Side-chain recognition between a nanobody and an archaeal AsnC-family regulator

The target is an AsnC-family transcriptional regulator from Archaea, or possibly one domain of it.

Target sequence: MRALCLITVKPGKVDTVVQILKKKRKIVKQVMVVTGRADISVLLQGGIDDINNMVIDFKKIKDIVTTETLIEVEVNLGW

Starting nanobody, numbered sequentially along the chain: DVQLQASGGGSVQAGGSLRLSCVASQNIYDALGLGWYRQVPGSQRERVALIFLGVPFYAGSVEGRFTISRDNAKNSIYLQMNNLKPEDSAVYYCRAAYDDDYWGQGTQVTVSS

Backbone model:
Amino acid sequence: MRALCLITVKPGKVDTVVQILKKKRKIVKQVMVVTGRADISVLLQGGIDDINNMVIDFKKIKDIVTTETLIEVEVNLGW
Amino acid sequence: DVQLQASGGGSVQAGGSLRLSCVASQNIYDALGLGWYRQVPGSQRERVALIFLGVPFYAGSVEGRFTISRDNAKNSIYLQMNNLKPEDSAVYYCRAAYDDDYWGQGTQVTVSS
Repeated sequence: MRALCLITVKPGKVDTVVQILKKKRKIVKQVMVVTGRADISVLLQGGIDDINNMVIDFKKIKDIVTTETLIEVEVNLGW
Repeated sequence: DVQLQASGGGSVQAGGSLRLSCVASQNIYDALGLGWYRQVPGSQRERVALIFLGVPFYAGSVEGRFTISRDNAKNSIYLQMNNLKPEDSAVYYCRAAYDDDYWGQGTQVTVSS
């Protein structure tokens, strides 16, 4: 399954955090530096246990201020 | 630190039911994940049920038989286990995930044929 994690970081710390996130290759599939409400957008892919554990790990990274996680759910629109 | 106290385990015959309870020492409303895991000796701990961001996820082997629930007012997480089978025998651990990961001490479930 997939999840999208929106991350804000301390001023001047985007590059530092991006490098840490890119090392987590098993679960972190894409890291994008973005504008708007967040500084970094992270695509996570794996089992729900691996995603849950990864989001907890993100909260432990010193230079991360906030995280917001969006999980992919299957929607049957009945078309 | 969050402390989790698990209870409700015991011995039951196949086809029976048990209800596990887990009381947290703090509010569970803001938890990222609330779950139940199980482990038999010599194996890795495996997910039984997890509420992650309000969505329940079950192991395929328990879907339709087990139900996870929560009571925010009592800071409690529950696992209703119906139609129990001998392969459900394990130590069951509750989990609460916030900025860190917290585990209960475990409660033994034994299902006899």

All structures and binding outcomes here are computed predictions, not measurements.

1. If the binder's Ala97 to Tyr substitution is introduced in CDR3, the predicted verdict is essentially no change. Alanine rests against target Ile56, while tyrosine meets both Val55 and Ile56 and hydrogen-bonds to their backbone. Binder Leu53 also gains target Ile71, but binder Leu32, Phe52 and Arg95 lose their contacts with target Val55, Ile51 and Asn53, respectively. Gains and losses appear to cancel, and the starting design remains the baseline.

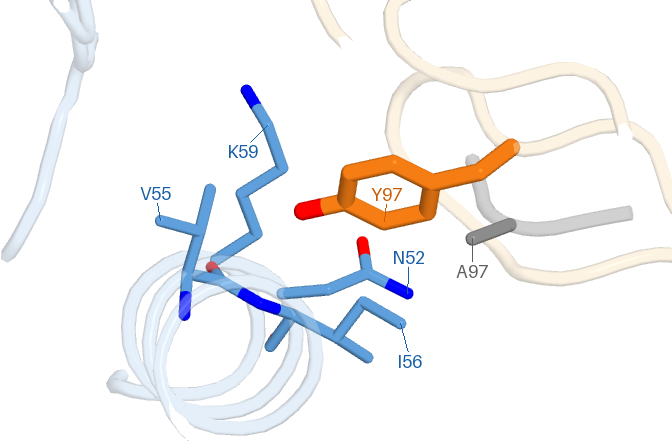
Ala97 to Tyr beside target Val55 and Ile56, with the old side chain gray, the new one orange and target residues blue. The close-ups each come from a single predicted structure, whose polar contacts are dashed; the text goes by what most predictions agree on, which may be fewer bonds.

2. For Leu32 to Phe in the binder's CDR1, the computed call is a large improvement over the baseline. Leucine reaches only Val55 of the target helix, whereas the ring spans Val55, Ile56 and Lys59. Its broad face probably covers this nonpolar patch more fully, outweighing the loss of packing between binder Asp99 and target Lys59. Phe32 is carried forward.

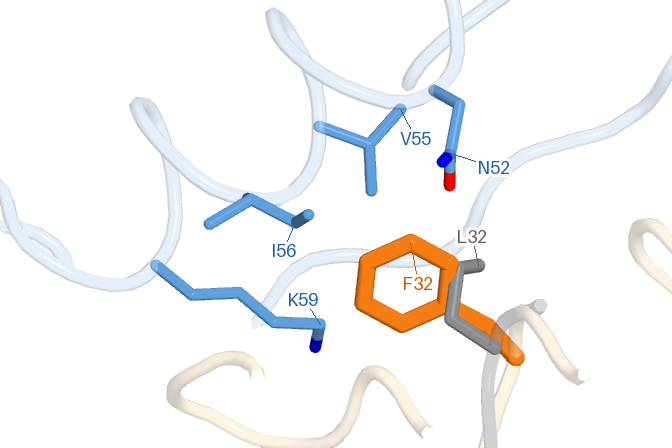
Leu32 to Phe, with target Val55, Ile56 and Lys59.

3. The sequence containing Phe57 to Leu, in the binder's CDR2, is predicted to bind much more loosely. Phenylalanine lies against target Met1 and Ile48, bridging a strand and a helix. With leucine, no reliable bound arrangement emerges, suggesting that a smaller greasy group cannot replace the ring.

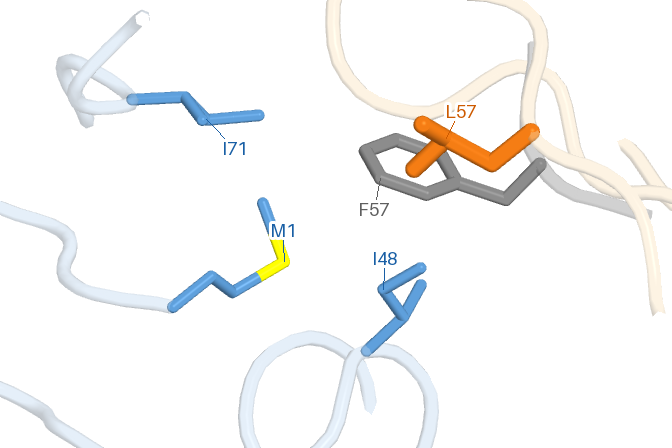
Phe57 to Leu, with target Met1, Ile48 and Ile71.

4. With the binder's Tyr98 changed to Asp in CDR3, the expected verdict is improvement. Both residues only graze target Lys59, so direct contact does not explain the gain. Nearby, binder Asp99 picks up a salt bridge to Lys59 while Asp100 gives up its bridge to target Lys60. Extra negative charge may suit this lysine-bearing surface. Asp98 joins Phe32 in the baseline.

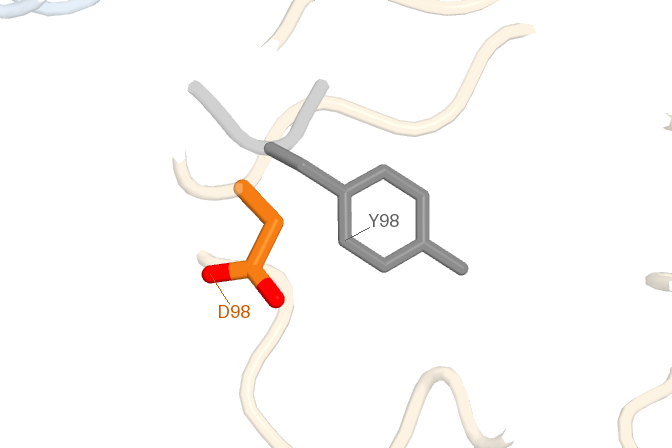
Tyr98 to Asp, with no target residue near enough to be drawn.

5. Gly33 to Arg, in the binder's CDR1, draws a prediction of greatly weakened binding. Glycine sits just within reach of target Asn52, and the arginine variant yields no dependable model of the complex. A long, charged side chain may simply lack room so near the helix.

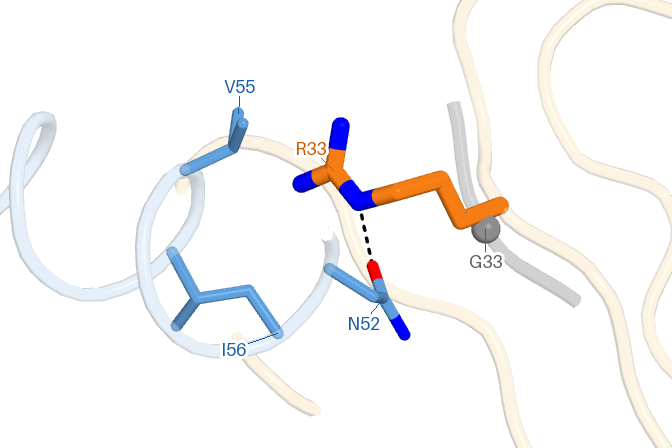
Gly33 to Arg, with target Asn52, Val55 and Ile56.

6. The binder carrying Asp101 to Gly in CDR3 is modelled as binding far less tightly. Aspartate leans against target Ile56, but glycine makes no lasting contact, and the salt bridge from binder Asp99 to target Lys59 disappears too. The aspartate may both cover the helix and steady a loop that glycine leaves too flexible.

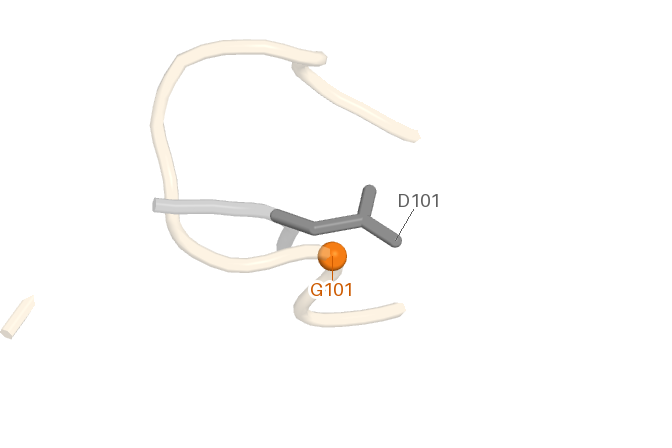
Asp101 to Gly, with the old binder laid onto the new pose and no target residue close enough to show.

7. If the binder's Phe32 to Asn substitution is made, the predicted result is impairment. The ring's coverage of target Val55, Ile56 and Lys59 shrinks to a slight brush with Val55 and Lys59. Binder Asp98 gains a backbone hydrogen bond to Lys59, but this apparently cannot make up for placing a small amide over a nonpolar patch.

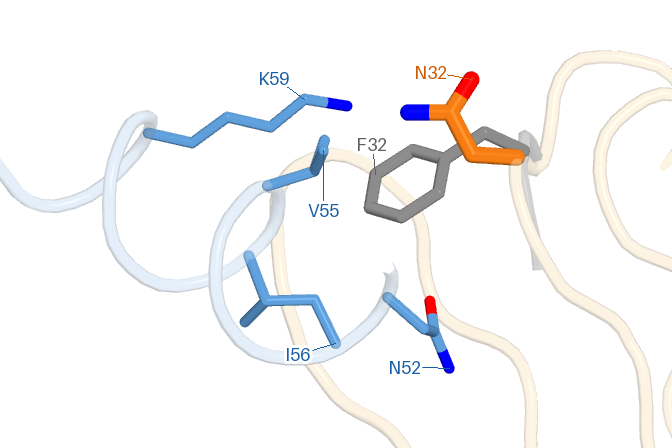
Phe32 to Asn, with target Val55, Ile56 and Lys59.

8. For Phe52 to Trp in the binder's CDR2, the computed call is a large weakening. Phenylalanine nestles among target Ile48, Ile51, Asn52 and Ile71. Tryptophan keeps these partners, adds Thr69 and hydrogen-bonds to Asn52, so the contacts do not account for the decline. The larger ring may strain the fit between helix and strand.

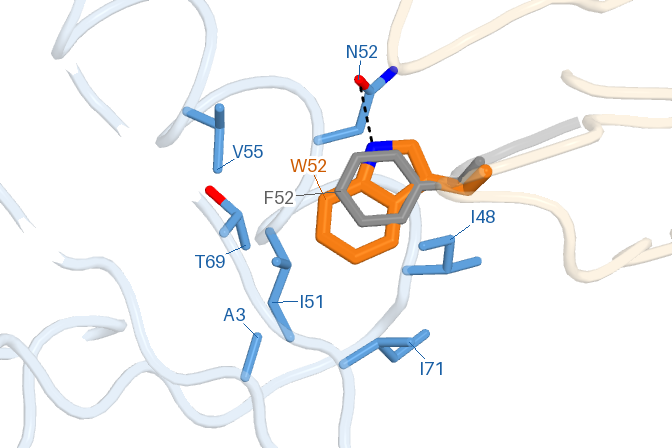
Phe52 to Trp among target Ile48, Ile51, Asn52, Thr69 and Ile71.

9. The sequence containing the binder substitution Phe32 to Ile is expected to bind more loosely than the baseline. Isoleucine retains target Val55 and Lys59 but misses Ile56. Although hydrophobic, the branched chain seems to lack the ring's breadth.

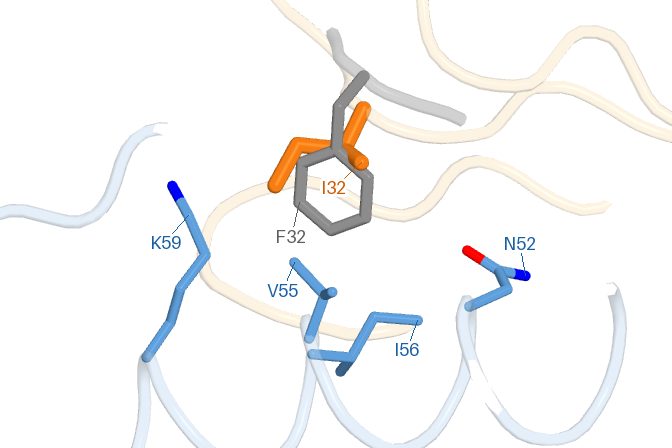
Phe32 to Ile, with target Val55, Ile56 and Lys59.

10. When the binder's Arg95 becomes Gly in CDR3, the predicted verdict is impairment. The hydrogen bond to target Asn53 goes, and glycine holds no contact of its own. Binder Asp98 now touches and hydrogen-bonds to Asn53, and the Gly33 backbone bonds to target Asn52. However, binder Arg47, Phe52 and Ala97 lose their packing against target Asp49, Ile51 and Ile56, respectively. Arginine may therefore help seat the wider interface.

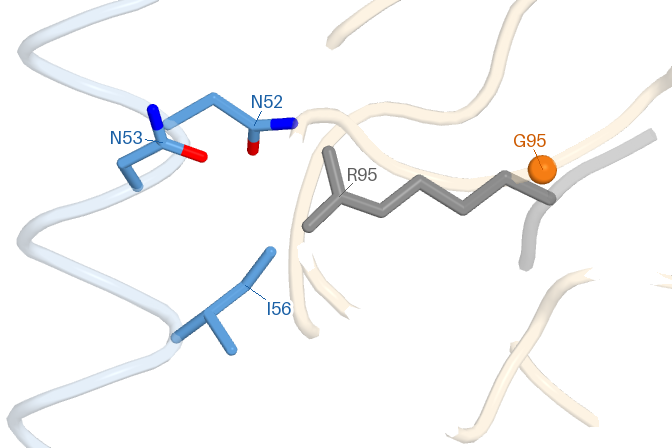
Arg95 to Gly, with target Asn52, Asn53 and Ile56.

11. Phe57 to Met in the binder is predicted to weaken binding sharply relative to the baseline. The ring's contacts with target Met1 and Ile48 give way to a complex that cannot be modelled with confidence. A flexible nonpolar chain seems a poor substitute for a rigid, flat surface.

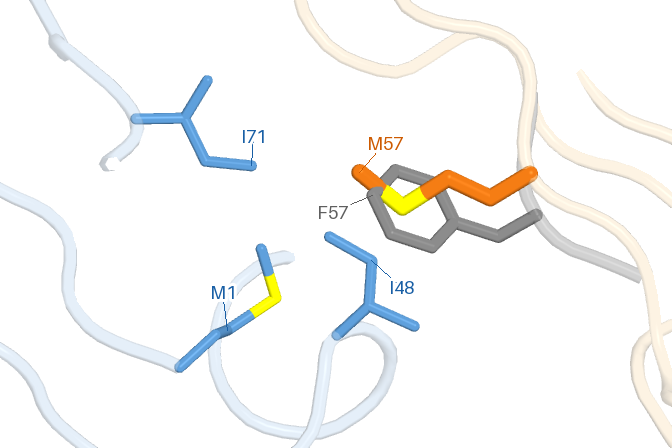
Phe57 to Met, with target Met1, Ile48 and Ile71.

12. The binder containing Phe57 to Ile is computed to hold the target much more loosely. No trustworthy placement is found once the ring leaves target Met1 and Ile48. As with leucine and methionine, hydrophobicity alone appears insufficient.

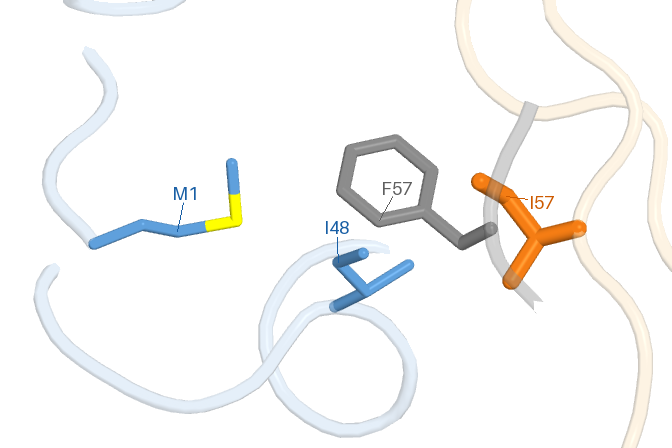
Phe57 to Ile, with target Met1 and Ile48.

13. If Phe32 to Met is introduced in the binder, the expected verdict is severe impairment. Methionine keeps target Val55 and Ile56 but lets go of Lys59. The slender chain probably covers less of the helix, although the contacts do not explain why it fares worse than asparagine.

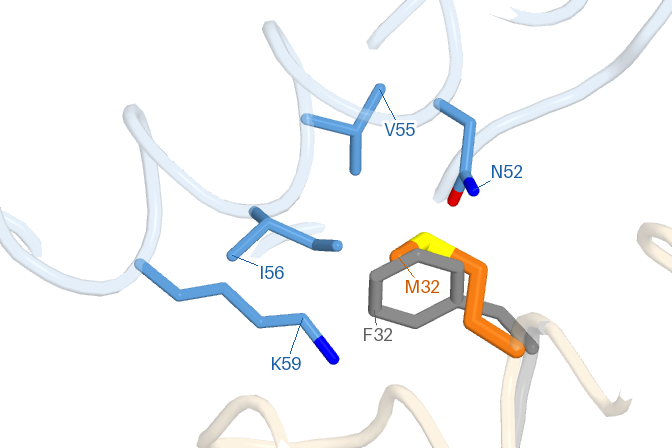
Phe32 to Met, with target Val55, Ile56 and Lys59.

14. For the binder's Phe57 to Asn, the predicted call is a large loss against the baseline. The amide offers little to the nonpolar side chains of target Met1 and Ile48, and the docking is again uncertain. Polar and aliphatic replacements alike point to a need for the ring.

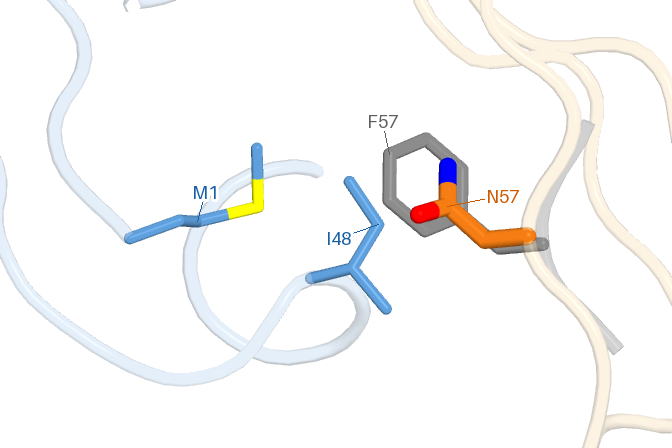
Phe57 to Asn, with target Met1 and Ile48.

15. The sequence containing Phe32 to Leu, which restores the binder's original residue, is predicted to bind far more loosely. Leucine now touches target Val55 and Lys59 but not Ile56. Of the residues tried here, only phenylalanine engages the whole patch, which plausibly explains its advantage.

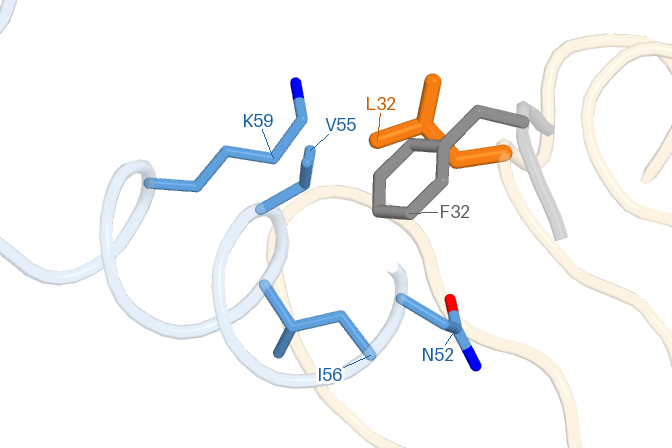
Phe32 to Leu, with target Val55, Ile56 and Lys59.

16. With Ala97 to Leu in the binder, the computed verdict is little or no change. Leucine meets target Ile56 just as alanine does, while binder Asp101 loses that residue and binder Arg95 loses its hydrogen bond to target Asn53. As with tyrosine, added bulk seems to come at the neighbors' expense, and the baseline keeps Ala97.

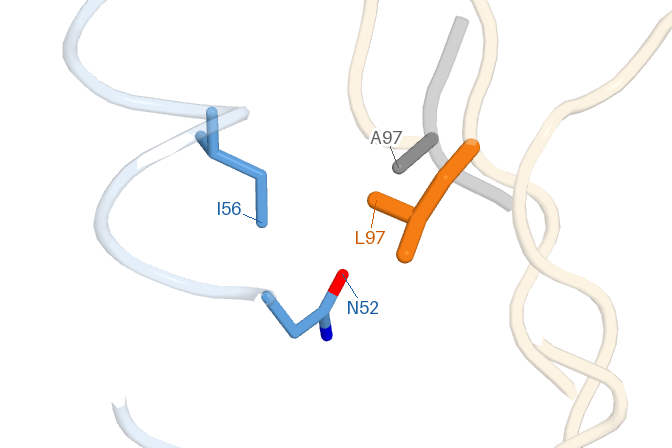
Ala97 to Leu, with target Asn52 and Ile56.

17. For the binder's Gly33 to Ser, the predicted call is improvement over the baseline. Where glycine only skims target Asn52, serine forms a hydrogen bond with it. A short polar side chain apparently fits a space that arginine does not, and Ser33 is carried forward.

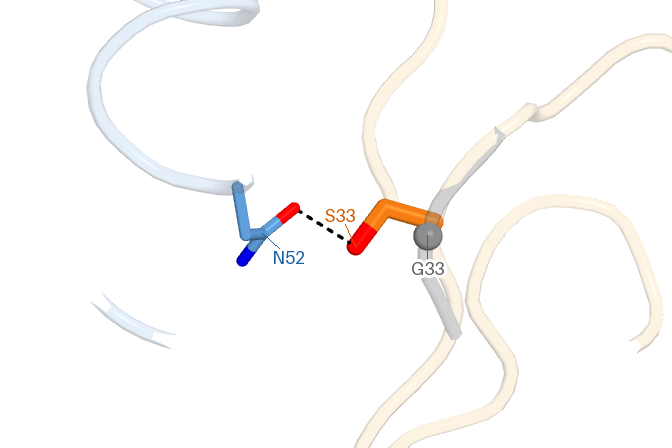
Gly33 to Ser, with target Asn52.

The best design overall combines Leu32 to Phe, Gly33 to Ser and Tyr98 to Asp. It has a confidently modelled interface and is predicted to bind far better than the starting nanobody.

Final sequence: DVQLQASGGGSVQAGGSLRLSCVASQNIYDAFSLGWYRQVPGSQRERVALIFLGVPFYAGSVEGRFTISRDNAKNSIYLQMNNLKPEDSAVYYCRAADDDDYWGQGTQVTVSS

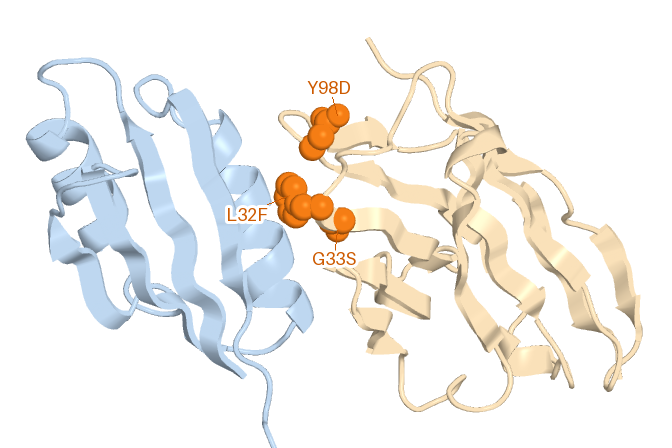
The final complex, with the target pale blue, the binder pale orange and side chains that differ from the start as orange spheres.

For this target, the predictions favor phenylalanine at binder positions 32, 52 and 57. Phe32 covers target Val55, Ile56 and Lys59, Phe52 sits between the helix and the strand bearing Thr69 and Ile71, and Phe57 spans target Met1 and Ile48. Binder Leu50, Leu53 and Val55 extend this nonpolar surface, though their importance is untested.

Polar partners complete the modelled fit. Binder Ser33 and Tyr37 hydrogen-bond to target Asn52, and binder Arg95 to target Asn53, while binder Arg47 and Asp99 form salt bridges with target Asp49 and Lys59, respectively. The predictions also favor aspartate at binder positions 98 and 101, and find no benefit in enlarging Ala97. They argue against the nonaromatic residues tried at 32 and 57, tryptophan at 52, arginine at 33, and glycine at 95 or 101.